# Nanobody variants against ribosomal protein bS20

The target, small ribosomal subunit protein bS20 from Planctomycetota: MPNTKSAEKRLRQNHDRRAQNRIVRTILRNQIRRVRAAAAAGEHEQAEAECRIANKKLDQAKAKNIIHANKASRLKSRLQSMLKRAKQAA

The starting nanobody: QVQLVESGGGLVQPGGSLRLSCAASGFSISNHYMIWVRQAPGKGPEWIAYIDPEGYRYRDDSTKGRFTISRDNAKNTLYLQMTSLKPEDTALYYCARFSMSEEKFEYRGPGTQVTVSS

Folding the sequences together gives this model.
Amino acid sequence: MPNTKSAEKRLRQNHDRRAQNRIVRTILRNQIRRVRAAAAAGEHEQAEAECRIANKKLDQAKAKNIIHANKASRLKSRLQSMLKRAKQAA
Amino acid sequence: QVQLVESGGGLVQPGGSLRLSCAASGFSISNHYMIWVRQAPGKGPEWIAYIDPEGYRYRDDSTKGRFTISRDNAKNTLYLQMTSLKPEDTALYYCARFSMSEEKFEYRGPGTQVTVSS
Repeated sequence: MPNTKSAEKRLRQNHDRRAQNRIVRTILRNQIRRVRAAAAAGEHEQAEAECRIANKKLDQAKAKNIIHANKASRLKSRLQSMLKRAKQAA
Repeated sequence: QVQLVESGGGLVQPGGSLRLSCAASGFSISNHYMIWVRQAPGKGPEWIAYIDPEGYRYRDDSTKGRFTISRDNAKNTLYLQMTSLKPEDTALYYCARFSMSEEKFEYRGPGTQVTVSS
């Protein structure tokens, strides 16, 4: 039988890990939303600055296995393409 | 030494409002992810709102816009304005400094209890 104290510690650690991973994913989503909003508003310098921040955060999340490497690469590529289209439409 | 101390909790009736404070010392809150988190008995921690290092504010959709995070950099203090409080908001509320590079809560306070009951 598992130790009750060890089981309680593991549950608290699992709760903390889930909460921390959720906030990382939320931070990434919000950062990407900021890039899209700036680009849609025609604020191209701001959008590029926000995109650099987003790319750094995507690389960090990939390094910690919060997101898969393929997802990180697809999101970075999608953001760059969106920025290029927004600048050309302006 | 880093210290976070929450205050402003208490007993409030449904529909009421509270303003929570988190006094920080040992670091400047203006350069970090600062997060309000709550934890009800027997449940895992649940983030409520955060301010990023650039000063942009975000909140979890689960609170339906009833909670607003803010900060006063001169007082090095984080705030959570809570309105339209409901019994399900009853929890221990604490602030935390979050590290995006470590993807962890680096420091958290002991919390302040909020109890919403008739």

The site is mostly helical, with hydrophobic I23, V24 and I27 bordered by polar Q20, N30 and Q60 and basic R34, K57 and K64. Mutations are always in the binder, and the residues they touch are the target's. Numbering is sequential along each chain, with no antibody scheme. All structures and outcomes are computed, so experiments could show something different.

## CDR2 and CDR3 beside R34 and K64

The first mutant is E54Q+S101R. E54 in CDR2 grazes I53, and S101 in CDR3 grazes Q60 and K64. The pair is predicted to be beneficial and becomes the running best. Q54 has no steady contact and R101 only brushes K64, so the contacts do not explain the gain.

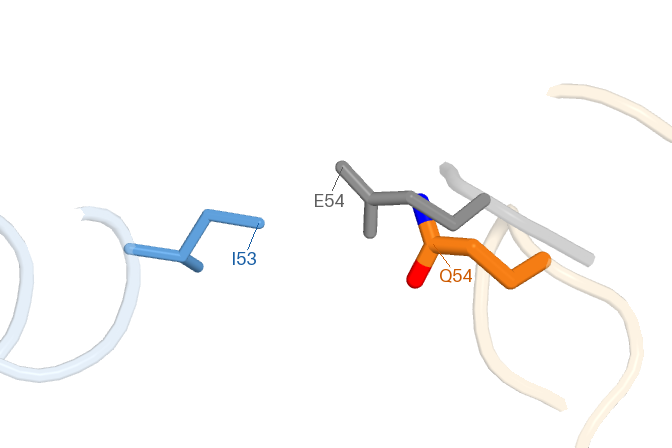
E54Q beside target I53, with the old side chain gray, the new one orange and target residues blue. Only one of the repeated predictions is pictured each time, with dashes for its possible hydrogen bonds; some don't hold up in repeat predictions, and the text doesn't count them.

Y56N+E103N replaces a tyrosine that lies against and hydrogen-bonds to R34, and a glutamate resting on V24, K64 and I66. Predicted to be beneficial, it is carried forward. N56 keeps the R34 interactions, while N103 trades V24 for a hydrogen bond to N21. Binder E102 gains a salt bridge to target K64, so the benefit may be partly indirect.

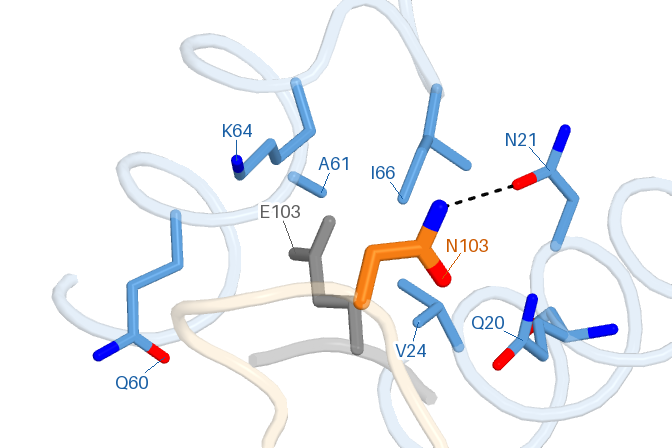
E103N with target N21, V24, K64 and I66.

D52E+E102W changes an aspartate with no steady contact and the glutamate paired with K64. The predicted effect is deleterious, and neither mutation is kept. E52 grazes Q31, and W102 only brushes K64. Losing the salt bridge is a plausible cause, though packing is also lost elsewhere.

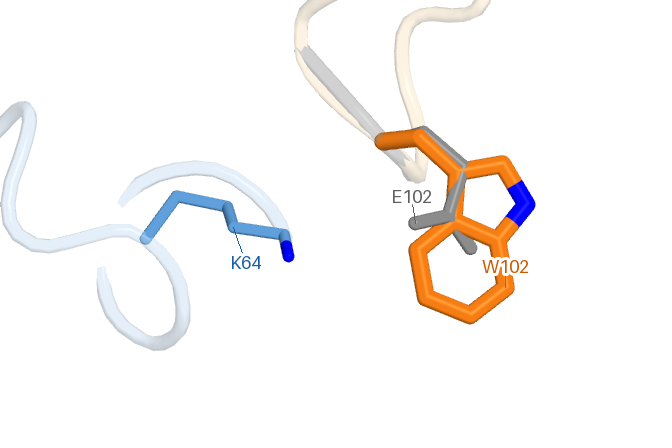
E102W beside target K64.

## The helix face around I27 and its borders

In Y58S+F98V, the outgoing tyrosine rests on N30, and the phenylalanine covers Q20, I23, V24 and I27. This mutant is predicted to be deleterious and is dropped. S58 hydrogen-bonds to N30, but V98 hardly reaches I27. Valine is probably too short to cover the hydrophobic patch.

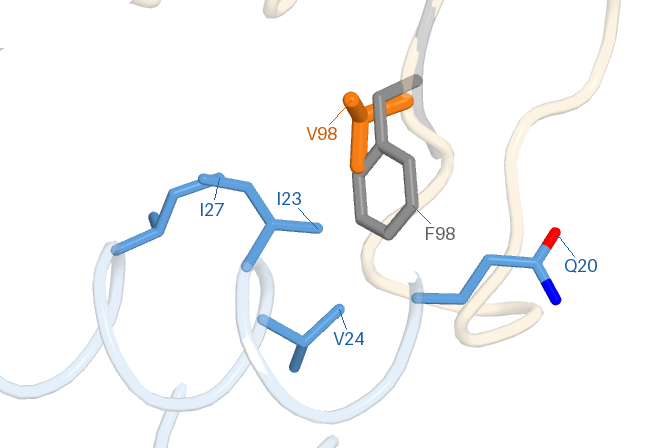
F98V with target Q20, I23, V24 and I27.

M100T+N103A alters a methionine lying across V24, I27, L28 and K57, and the asparagine contacting N21, K64 and I66. The combination is predicted to be beneficial and becomes the running best. T100 keeps I27 and K57 packing and adds hydrogen bonds to K57 and Q60. A103 makes only glancing contacts, while binder K104 settles against target Q20. Threonine's methyl and hydroxyl may suit this partly polar border, though neither mutation is tested alone.

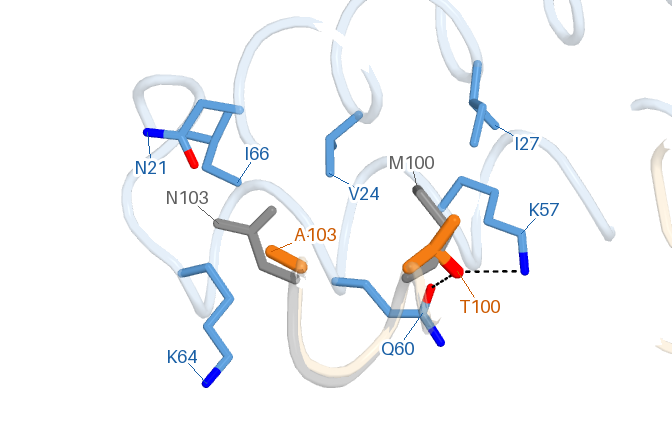
M100T+N103A with target N21, I27, K57, Q60 and K64.

Y50 sits against I27 and hydrogen-bonds to N30, while R101 skims Q60 and K64. Changing them with Y50W+R101G is predicted to be strongly deleterious, so the running best stands. W50 meets T26 and I27 without the N30 bond, and binder T100 loses its K57 packing and Q60 bond. The missing bonds may matter, and glycine may loosen CDR3.

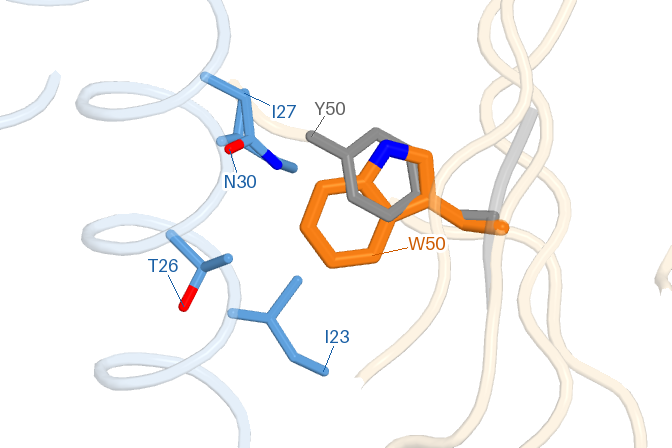
Y50W with target I23, T26, I27 and N30.

Y50A+T100E removes the same tyrosine, along with the threonine bonded to K57 and Q60. It is predicted to be deleterious and is set aside. E100 keeps I27 and forms a salt bridge with K57, but A50 has no steady contact, and binder F98 loses I27. The new charge pair apparently cannot offset the lost contacts.

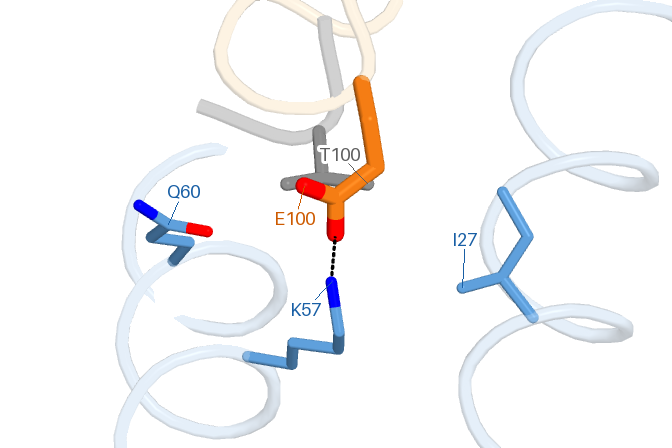
T100E with target I27, K57 and Q60.

Q54K+A103L changes lightly engaged residues, Q54 near I53 and A103 near Q20, V24, K64 and I66. A strongly deleterious effect is predicted, and both mutations are discarded. L103 nestles against V24, K64 and I66, but binder E102 loses its K64 salt bridge and T100 its Q60 bond. K54 pairs with target E50 yet sits close to R34. Charge repulsion or crowding of CDR3 could be responsible.

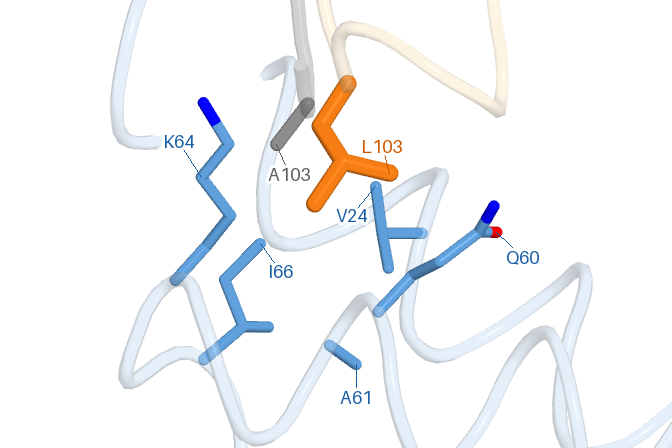
A103L with target V24, Q60, K64 and I66.

## The Q20 to V24 patch and neighboring N30

F98L+R101N replaces the ring spanning Q20, I23, V24 and I27, and the arginine skimming Q60 and K64. The mutant is predicted to be deleterious and is not kept. L98 holds only I23, while N101 stays as peripheral as the arginine. Hydrophobicity without the ring's breadth seems insufficient.

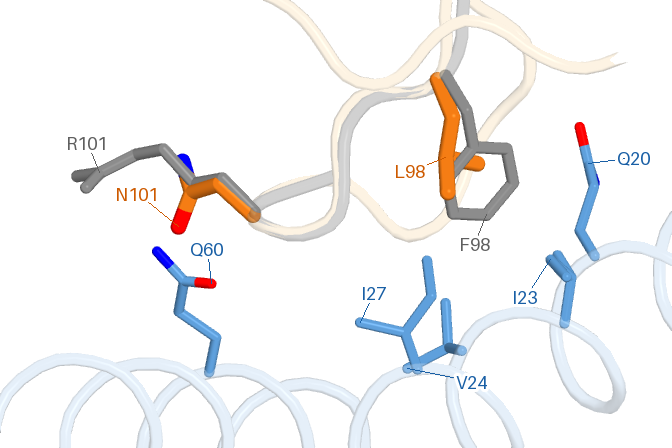
F98L+R101N with target Q20, I23, V24, I27 and Q60.

N56W+F98Y swaps the asparagine bonded to R34 and adds a hydroxyl to the ring on the hydrophobic patch. With a deleterious outcome predicted, the running best is unchanged. Y98 retains the ring's packing and hydrogen-bonds to the Q20 backbone, while W56 leans on R34 without a hydrogen bond. That lost bond, or the cost of burying a hydroxyl, may be the reason.

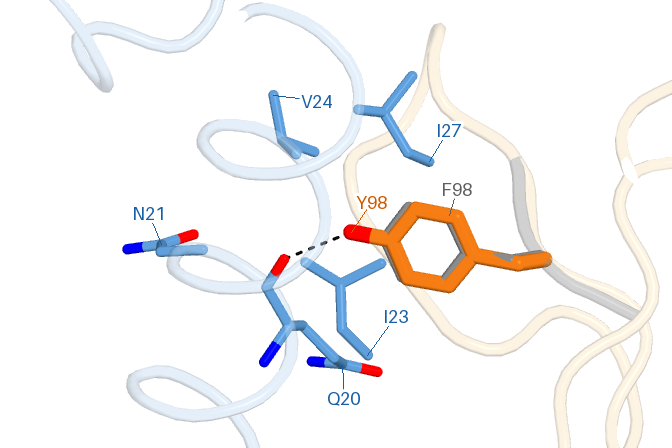
F98Y with target Q20, I23, V24 and I27.

Y58Q+R101N changes the tyrosine on N30 and the arginine near Q60 and K64. It is predicted to be deleterious and goes no further. Q58 contacts T26 and hydrogen-bonds to N30. N101 bonds to Q60, while binder T100 loses its own Q60 bond and K57 packing, so the new interaction may simply displace a more useful one.

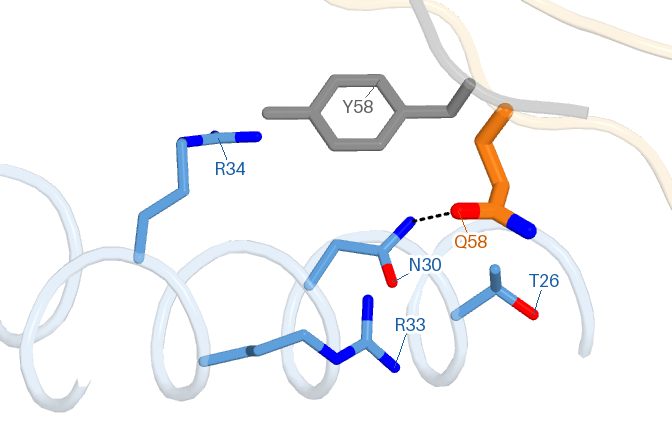
Y58Q with target T26, N30, R33 and R34.

F98H+K104I replaces the phenylalanine on the patch and the lysine against Q20. Together they are predicted to be deleterious, and neither is retained. I104 still meets Q20, but H98 holds only I27, and binder T100 loses its I27 packing and K57 bond. A smaller, more polar ring probably covers this surface poorly.

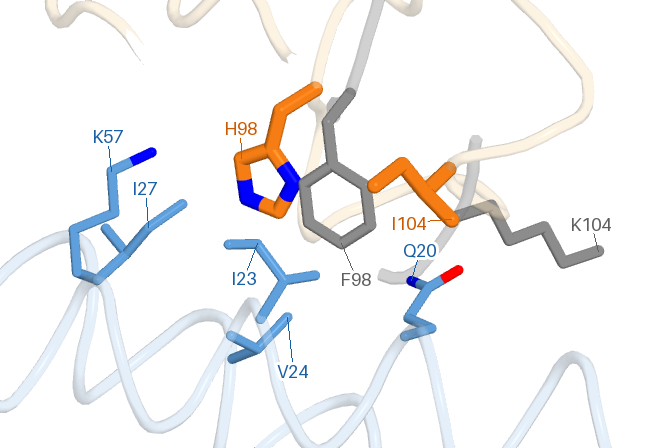
F98H+K104I with target Q20, I23, V24, I27 and K57.

I35M+F98Q changes the CDR1 isoleucine on I23 together with the same phenylalanine. Predicted to be strongly deleterious, it is dropped. M35 keeps I23, but Q98 leaves the patch to hydrogen-bond to K57. The nanobody shifts on the target, and binder T100 loses I27 and K57, suggesting that F98 helps position the whole loop.

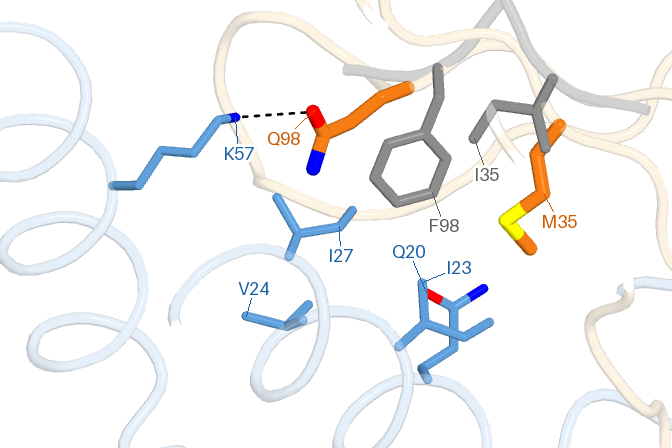
I35M+F98Q with target Q20, I23, V24, I27 and K57.

## The tyrosines facing I27, N30 and K57

Y50M+E102Q alters the tyrosine contacting I27 and N30, and the glutamate paired with K64. The effect is predicted to be deleterious, leaving the running best in place. M50 spreads over I23, T26 and I27 without bonding to N30, and Q102 only grazes K64. Either polar loss could be responsible, despite new bonds from binder D52 and Y58 to target R34.

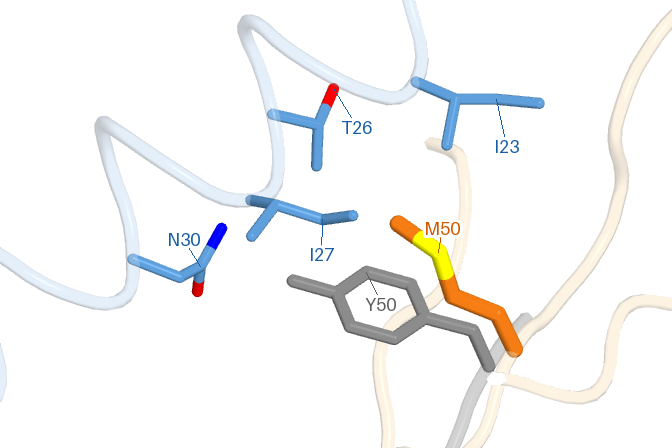
Y50M with target I23, T26, I27 and N30.

Y33E+Y58F replaces the CDR1 tyrosine against I27 and K57, and the CDR2 tyrosine on N30. This pair is predicted to be strongly deleterious and is discarded. F58 reaches I27, N30 and R34, but E33 scarcely meets I27, and binder I35, Y50 and F98 all lose interactions. A charge beside the hydrophobic patch may unsettle its neighbors.

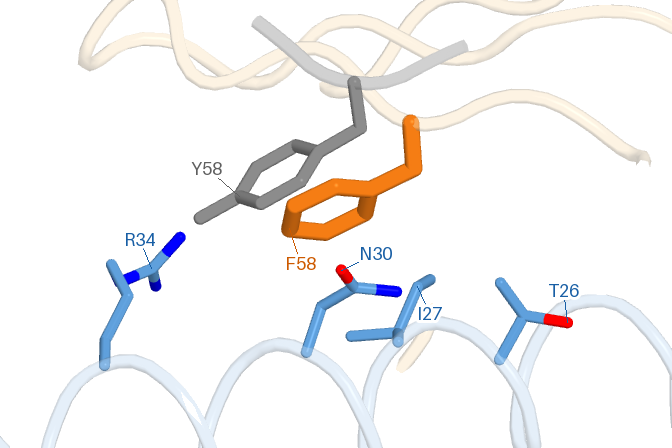
Y58F with target T26, I27, N30 and R34.

Y33L+T100F changes residues that both lie against I27 and K57, the threonine also bonding to K57 and Q60. It is predicted to be roughly neutral, so the running best stays. L33 keeps only I27, while F100 covers V24, I27, L28, K57 and Q60. Broader packing may compensate for the lost hydrogen bonds.

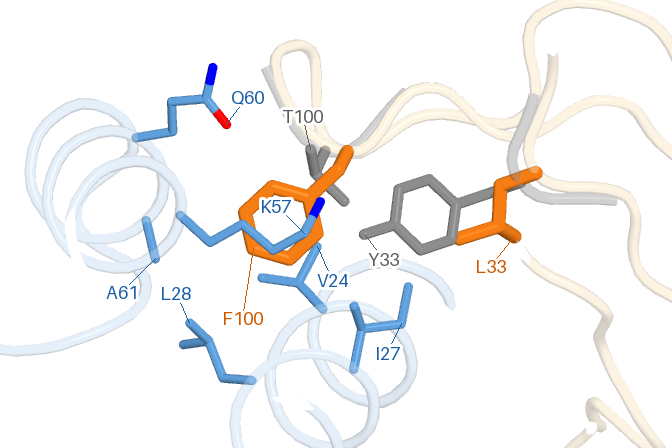
Y33L+T100F with target V24, I27, L28, K57 and Q60.

## The whole interface

The best design overall is E54Q+Y56N+M100T+S101R+E103A. It is predicted to be far better than the start, with a confidently modelled interface.

Its sequence: QVQLVESGGGLVQPGGSLRLSCAASGFSISNHYMIWVRQAPGKGPEWIAYIDPQGNRYRDDSTKGRFTISRDNAKNTLYLQMTSLKPEDTALYYCARFSTREAKFEYRGPGTQVTVSS

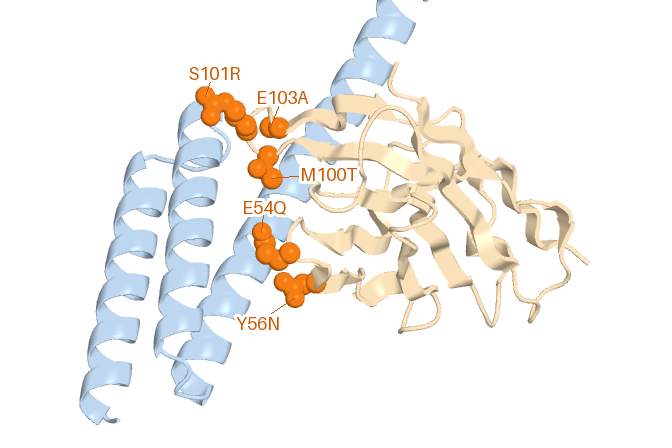
The final complex, with the target pale blue, the binder pale orange and side chains that differ from the start as orange spheres.

The predictions favor hydrophobic cover over target I23, V24 and I27, supplied by binder F98, Y50 and Y33 with support from I35, W47 and F105. Every mutant replacing F98, Y50 or Y58 fares worse, though paired mutations leave individual contributions uncertain.

Around that core, they favor polar partners: binder Y50 bonding to N30, N56 to R34, E102 pairing with K64, and the unchanged R108 with D16. Position 100 suits threonine, with phenylalanine tolerated alongside L33, and the best design keeps 103 small. They disfavor shrinking or adding polarity to F98, removing the charge at 102, and combinations that place glutamate against I27 or lysine near R34. New contacts that displace existing ones seem best avoided.